Side-chain replacements in a nanobody against an algal lipocalin-family protein

The target was a lipocalin/cytosolic fatty-acid binding domain-containing protein from Aureoumbra lagunensis. Every structure and binding outcome here was predicted by computer, not measured. Residues are numbered sequentially along each chain rather than by an antibody scheme.

Target: MSDPSYIIGTWRSVAHDGEMDKFFTERGIPFPIRKILTLMADHGEVIFEIKNNELVETEVGTFKNTVKEGRPLDGTKVPFVAPDGVKGMTYYEFSDGMIKIIEVVTEDDQVIHEFKQEGDKVIRKISNSKSGTFFTITLARK

Starting nanobody: EVQLVESGGGLVQAGGSLRLSCVASGITDGSFIIAWYRQPPGNERDWVATISQRETDYADSVKGRFTVSRDNAKNTLYLQMNSLEPEDTATYYCWDWRYKIWGQGTLVTVSS

Modelled complex:
């Protein structure tokens, strides 16, 4: 099994690129929600930890933090609930030299997060598996 | 059960101010995103403002005049409306993206 240690720590979002609005539109996200999600993209803060052999992501919020479901490092799929309430499964994978988090809404409908090291930064690429539409968020250590 | 209830609407003179409330019950914390919409008489609902855990956003027609905020202890969202104009006359609604629910609305009438 891979070594996810490069992602551990506190990261802030410092830039984004790619087809974010197209991605959100493909996901069925309505206009005012797409706008605020885009505003959040460059101002976010996330914490990654390893707890009980799970990769745990915490989104830091102004009012409250959101701790996402831990993803076992052995790739076991666990239930998750998307921000819009849609239920699915999520799992950790290490391939192509990087951490991946896969969110499966249906068999044909997946959102893939890839965390590529780029110097002292990590590029989080988020893609729609069906269309190939993607955007990136640049993470810098806090 | 998730519910949204708006209040604070009423009759106000042009140039005046009003604060609307949206009380959310049954919403657990996390990735909340709630939008304010308004429906002028005889028209469709128009987006006014959105609030998330970290950001706020506004329609151009209300920027600088309206402010959204949240009181977590009361699970209440506020829409502070200043420098009101007759064109702001509408029924105001809050809408929760995650649960896909609307409040029942509160009427704001701005007289000239």
């Amino acid at each position: 099994m891979s070594d996810p240690s490069y992602i551990i720590g506190t990261w802030r979002s410092v830039a984004h690129d790619g087809e974010m609005d197209k991605f959100f539109t493909e996901r069925g996200i309505p206009f005012p929600i797409r706008k605020i999600l885009t505003l959040m993209a460059d101002h976010g803060e996330v914490i990654f930890e390893i707890k009980n052999n799970e990769l745990v992501e915490t989104e830091v919020g102004t009012f409250k933090n959101t701790v996402k479901e831990g993803r076992p490092l052995d790739g076991t799929k666990v239930p998750f609930v998307a921000p819009d309430g849609v239920k699915g499964m999520t799992y950790y994978e290490f391939s192509d030299g990087m951490i991946k988090i896969i969110e499966v809404v249906t068999e044909d409908d997946q959102v893939i997060h890839e965390f590529k090291q780029e110097g002292d930064k990590v590029i989080r690429k988020i893609s729609n598996s069906k269309s190939g539409t993607f955007f990136t968020i640049t993470l810098a250590r806090k | 059960e998730v519910q949204l209830v708006e209040s604070g609407g009423g009759l106000v003179q042009a140039g005046g101010s009003l604060r609307l409330s949206c009380v959310a019950s049954g919403i657990t914390d996390g990735s909340f995103i709630i939008a304010w919409y308004r429906q002028p008489p005889g028209n469709e609902r128009d987006w006014v403002a959105t609030i998330s855990q970290r950001e706020t956003d506004y329609a151009d027609s209300v920027k600088g005049r309206f402010t959204v905020s949240r009181d977590n202890a009361k699970n209440t969202l506020y829409l502070q409306m200043n420098s009101l104009e007759p064109e702001d006359t509408a029924t105001y609604y809050c809408w929760d993206w995650r649960y896909k629910i609307w409040g029942q609305g509160t009427l704001v009438t701005v007289s000239s």

The nanobody sat across a largely hydrophobic helical stretch of the target. Its CDR1 Ile33 and framework Trp47 lay against this stretch, while CDR2 ran from target Lys35, Ile36 and Met40 to the loop around target Thr62. In CDR3, Trp97 lay among target Ile29, Pro30, Ile33 and Pro83. Replaced residues below always belong to the nanobody.

1. The first variant changed Gly30 to Pro and Gln53 to Asp. Gly30 had grazed target Thr66, and Gln53 had shared a backbone hydrogen bond with target Thr62. Carrying both, the nanobody was predicted to bind more strongly, and it became the working design. Neither new residue made firm contact, but nanobody Phe32 now met target Met40 and Pro83. Proline may have stiffened CDR1, though neither replacement was tested alone.

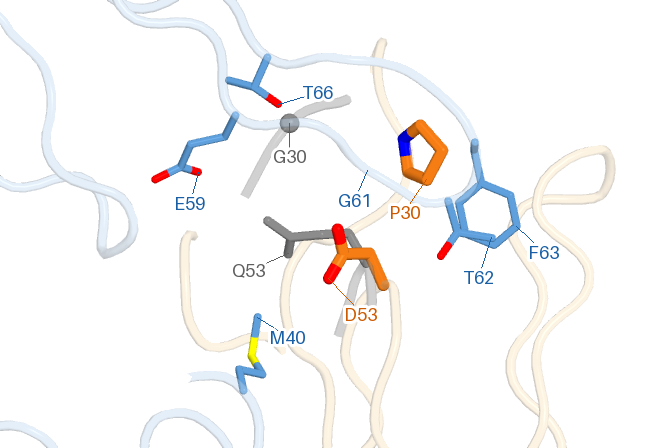
Gly30 to Pro and Gln53 to Asp near target Met40, Thr62 and Thr66, with old side chains gray, new ones orange and target residues blue. Only one of the repeated predictions is pictured each time, with dashes for its possible hydrogen bonds; the text goes by what most predictions agree on, which may be fewer bonds.

2. Next came Asp53 to Gln and Asp57 to Val. Asp53 had skimmed the target's Thr62 loop, and Asp57 had formed a salt bridge with target Lys35. Predicted binding was essentially unaffected, so the working design stayed. Gln53 made backbone hydrogen bonds with target Thr62 and Phe63, and Val57 touched target Lys35 and Ile36. These gains may have offset losing the salt bridge and nanobody Phe32's contacts.

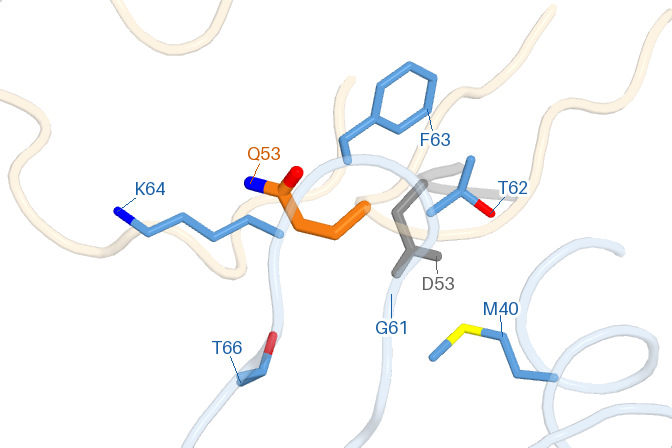
Asp53 to Gln beside target Thr62, Phe63 and Lys64.

3. This variant changed Asp29 to Tyr and Ser52 to Thr. Asp29 had brushed target Lys64, while Ser52 rested against target Ile36 and Met40. Modelled binding got worse. Both new residues kept the same partners, so the contacts did not explain the decline.

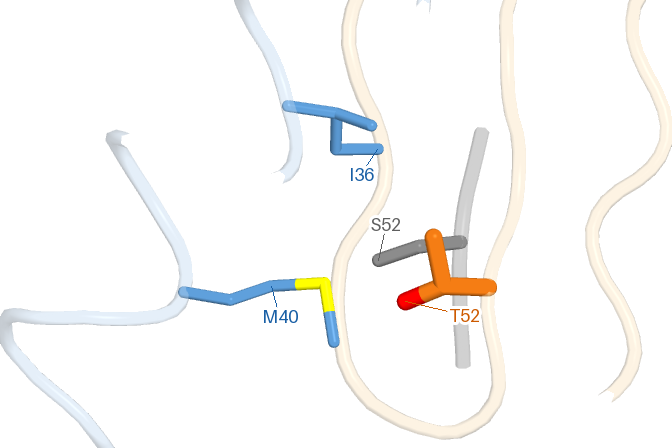
Ser52 to Thr beside target Ile36 and Met40.

4. Asp53 to Phe was paired with Arg98 to Asn. The old residues had lightly touched the target's Thr62 loop and Pro83 region, respectively. In the prediction, this variant underperformed the working design. Phe53 met target Met40, Val60 and Gly61, but Asn98 found no lasting partner and nanobody Phe32 lost its contacts. The added ring apparently did not make up for losses elsewhere.

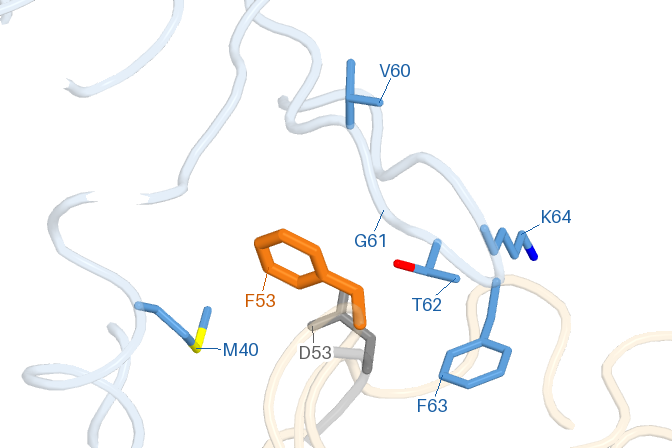
Asp53 to Phe near target Met40, Val60 and Gly61.

5. Here the replacements were Phe32 to Ile and Arg54 to Tyr. Both old residues had touched target Met40, and Phe32 also reached target Pro83. With these changes, the working design was expected to remain the better binder. Tyr54 gained contacts, including a hydrogen bond to the backbone of target Val60, but Ile32 only grazed the target. Losing the phenyl ring may have outweighed that gain.

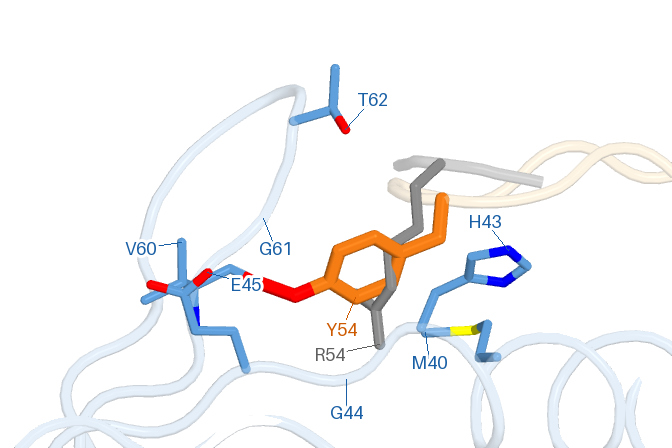
Arg54 to Tyr near target Met40, His43 and Val60.

6. Ile51 to Phe came with Arg98 to Lys. Ile51 had been marginally in touch with target Ile36, and Arg98 with the Pro83 region. The mutant was predicted to bind less tightly. Neither new residue held a contact, and nanobody Phe32 and Arg54 left target Met40. Keeping the positive charge at 98 did not preserve its light contacts, although Phe51 may have disturbed CDR2 too.

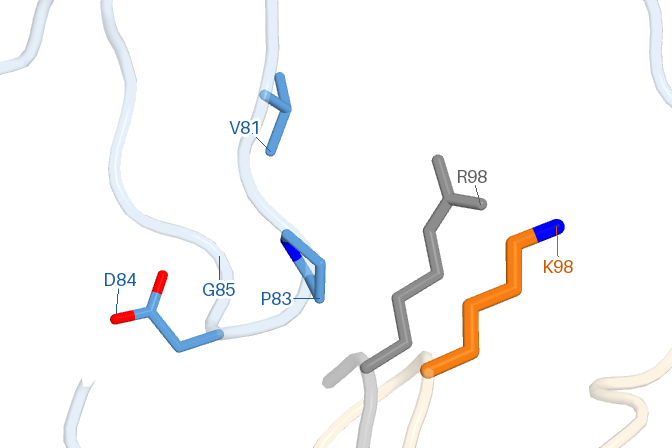
Arg98 to Lys near target Val81, Pro83 and Asp84.

7. This variant combined Asp53 to Gln with Glu55 to Trp. Asp53 had skimmed the Thr62 loop, while Glu55 lay against target Ile36, Leu39 and Met40 and hydrogen-bonded to target His43. Carrying the pair, the nanobody was predicted to be a stronger binder, and it became the working design. Trp55 covered the same residues plus target Gly44, and Gln53 hydrogen-bonded to the backbone of target Thr62, Phe63 and Lys64. A broad ring plausibly suited this hydrophobic patch better than a carboxylate, while the amide suited exposed backbone.

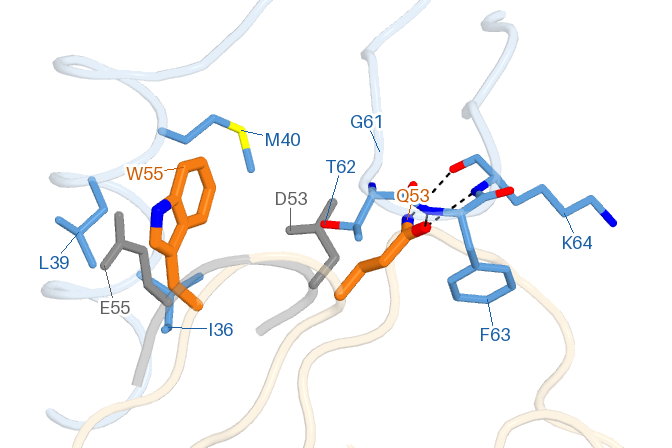
Asp53 to Gln and Glu55 to Trp near target Leu39, Met40 and Thr62.

8. Gln53 to Asp and Trp55 to Tyr then altered those same loop and helix contacts. Predicted binding suffered greatly. Asp53 held only target Thr62, and Tyr55 only target Leu39 and Met40. The shorter acid and smaller ring probably could not span their sites as fully.

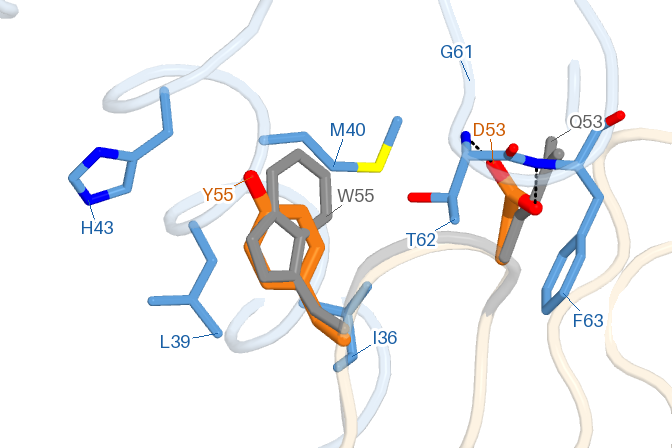
Gln53 to Asp and Trp55 to Tyr near target Leu39, Met40 and Thr62.

9. In CDR3, Trp97 to His was joined by Lys100 to Asn. Trp97 had nestled among target Ile29, Pro30, Ile33, Leu37, Pro83 and Asp84, and Lys100 had hydrogen-bonded to that aspartate's backbone. Modelled binding got far worse. The nanobody shifted, leaving His97 against target Ile36 and Asn100 just reaching target Pro32. The smaller polar residues probably failed to anchor CDR3.

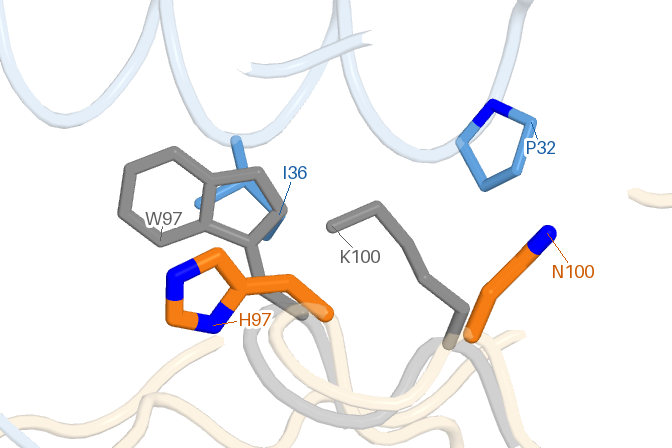
Trp97 to His and Lys100 to Asn near target Pro32 and Ile36, with the old binder laid onto the new pose.

10. The next replacements were Thr50 to Met and Trp55 to Met. Thr50 had touched target Ile36 and hydrogen-bonded to the backbone of target Pro32, while Trp55 covered the helical patch. This variant fell far short of the working design in predicted binding. It could not be placed reliably, so its contacts were unknown. Flexible methionines may have been poor substitutes for a compact hydroxyl-bearing residue and a flat ring.

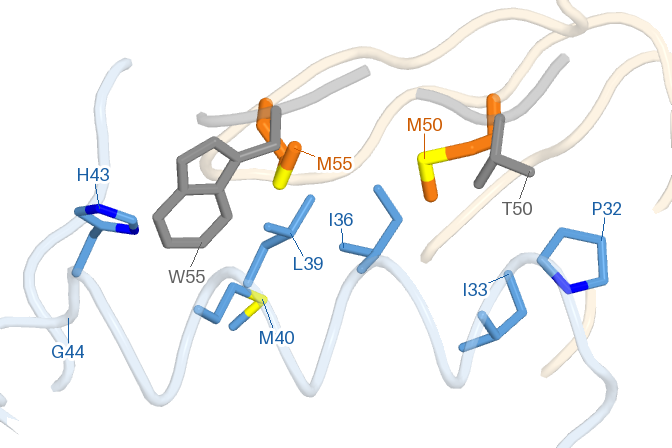
Thr50 to Met and Trp55 to Met near target Pro32, Ile36 and Met40.

11. Arg54 to His accompanied Trp97 to Lys. Arg54 had touched target Gly61, and Trp97 occupied the site between target Ile33 and Pro83. After these changes, the working design was expected to be much the better binder. No trustworthy binding arrangement emerged. A charge in that largely nonpolar site was a plausible cause, though His54 could have contributed.

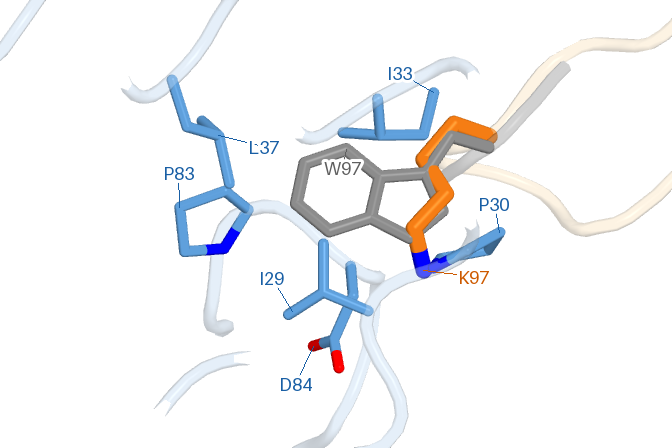
Trp97 to Lys near target Ile29, Ile33 and Pro83, with the variant laid onto the earlier design's pose.

12. This variant changed Asp57 to Val and Trp97 to Phe. Asp57 now lay against target Lys35 without a salt bridge, and Trp97 still occupied its nonpolar site. The mutant was predicted to bind more tightly and became the working design. Val57 added target Ile36, while Phe97 kept all of tryptophan's partners except target Leu37. Valine may have helped here, unlike in variant 2, because there was no salt bridge to lose, but its share was not isolated.

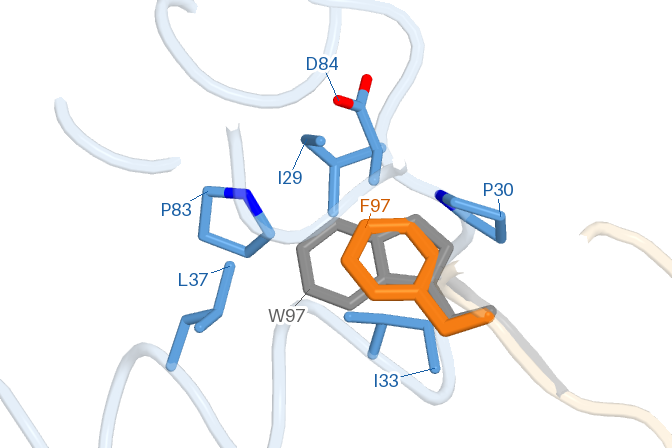
Trp97 to Phe among target Ile29, Pro30, Ile33 and Pro83.

13. Pro30 to Gly and Phe97 to Trp restored starting residues. Pro30 had rested against target Lys64 and Thr66, and Phe97 between target Ile33 and Pro83. Carrying both, the nanobody was predicted to bind about equally well, and the working design stayed. Gly30 made only light contact, but its CDR1 neighbours gained hydrogen bonds to target Lys64 and Thr66. Trp97 traded target Pro30 for Leu37, suggesting that either ring could serve.

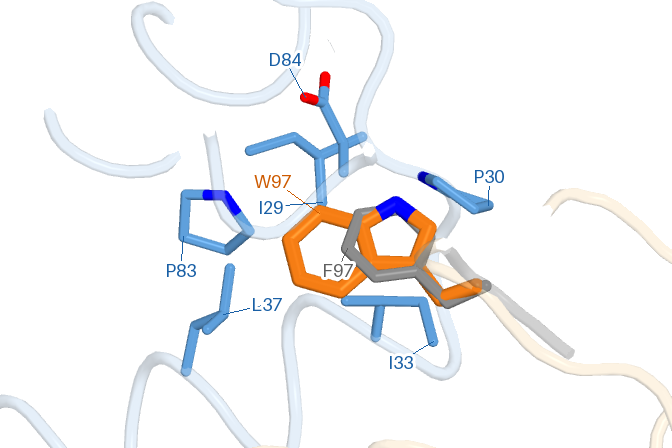
Phe97 to Trp among target Ile29, Ile33, Leu37 and Pro83.

14. Ser52 to Ala was combined with Val57 to Leu. Both old residues had touched target Ile36, and Val57 also met target Lys35. Computed binding suffered badly. The new residues kept those partners, but nanobody Trp47 lost target Phe31 and Lys35, and Gln53 lost some contact with target Thr62. The longer leucine or the missing hydroxyl may have nudged neighbouring residues out of place.

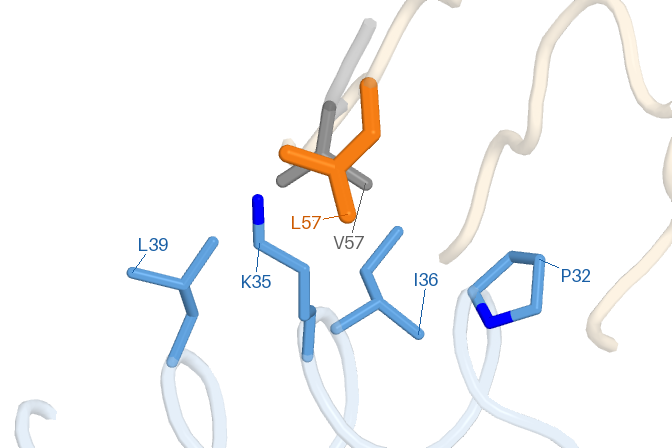
Val57 to Leu beside target Lys35 and Ile36.

15. Pro30 to Arg came with Arg98 to Tyr. Pro30 had lain against target Lys64 and Thr66, while Arg98 skirted the Pro83 region. Predicted binding got much worse. Tyr98 settled against target Pro83, but Arg30 made only glancing contacts, nanobody Ile33 left target Ile36, and Gln53 lost part of its hold on the Thr62 loop. Accommodating the new residues may have loosened these central contacts.

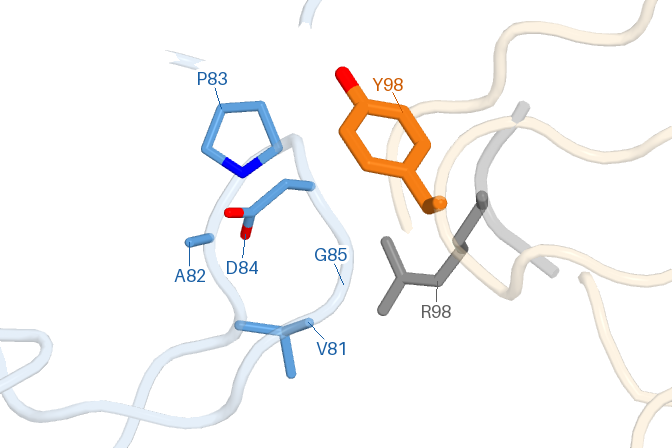
Arg98 to Tyr near target Val81, Pro83 and Asp84.

Variant 12 was the best overall, with a confidently modelled interface and far better predicted binding than the start. It carried Gly30 to Pro, Glu55 to Trp, Asp57 to Val and Trp97 to Phe, with position 53 back at its original Gln.

Final nanobody: EVQLVESGGGLVQAGGSLRLSCVASGITDPSFIIAWYRQPPGNERDWVATISQRWTVYADSVKGRFTVSRDNAKNTLYLQMNSLEPEDTATYYCWDFRYKIWGQGTLVTVSS

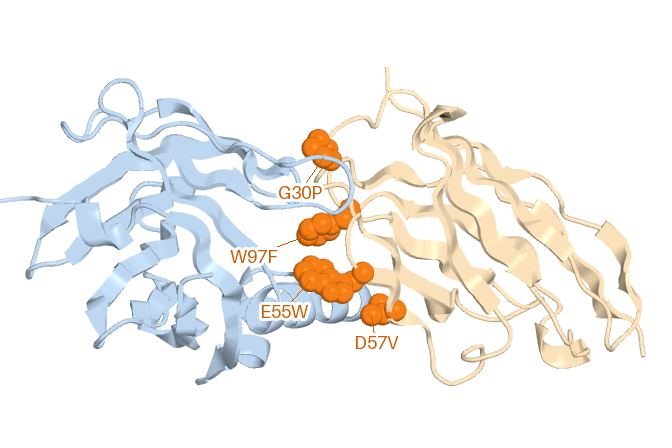
The final complex, with the target pale blue, the binder pale orange and side chains that differ from the start as orange spheres.

The predictions favored two aromatic anchors on the nanobody: Trp55 over target Leu39, Met40 and His43, and Phe or Trp at 97 between target Ile33 and Pro83. Alongside Trp55, they favored Gln53 for hydrogen bonding to the Thr62 loop's backbone, and compact Thr50, Ser52 and Val57 around target Ile36. Nanobody Ile33, Trp47 and Trp95 supplied further nonpolar contact, and Lys100 held the backbone of target Asp84. Position 30 appeared to accept Pro or Gly.

The predictions disfavored variants with His or Lys at 97, Tyr or Met at 55, Met at 50, Leu at 57, or any tested replacement of Ser52 or Arg98. Because all replacements came in pairs, these preferences remained inferences about individual positions.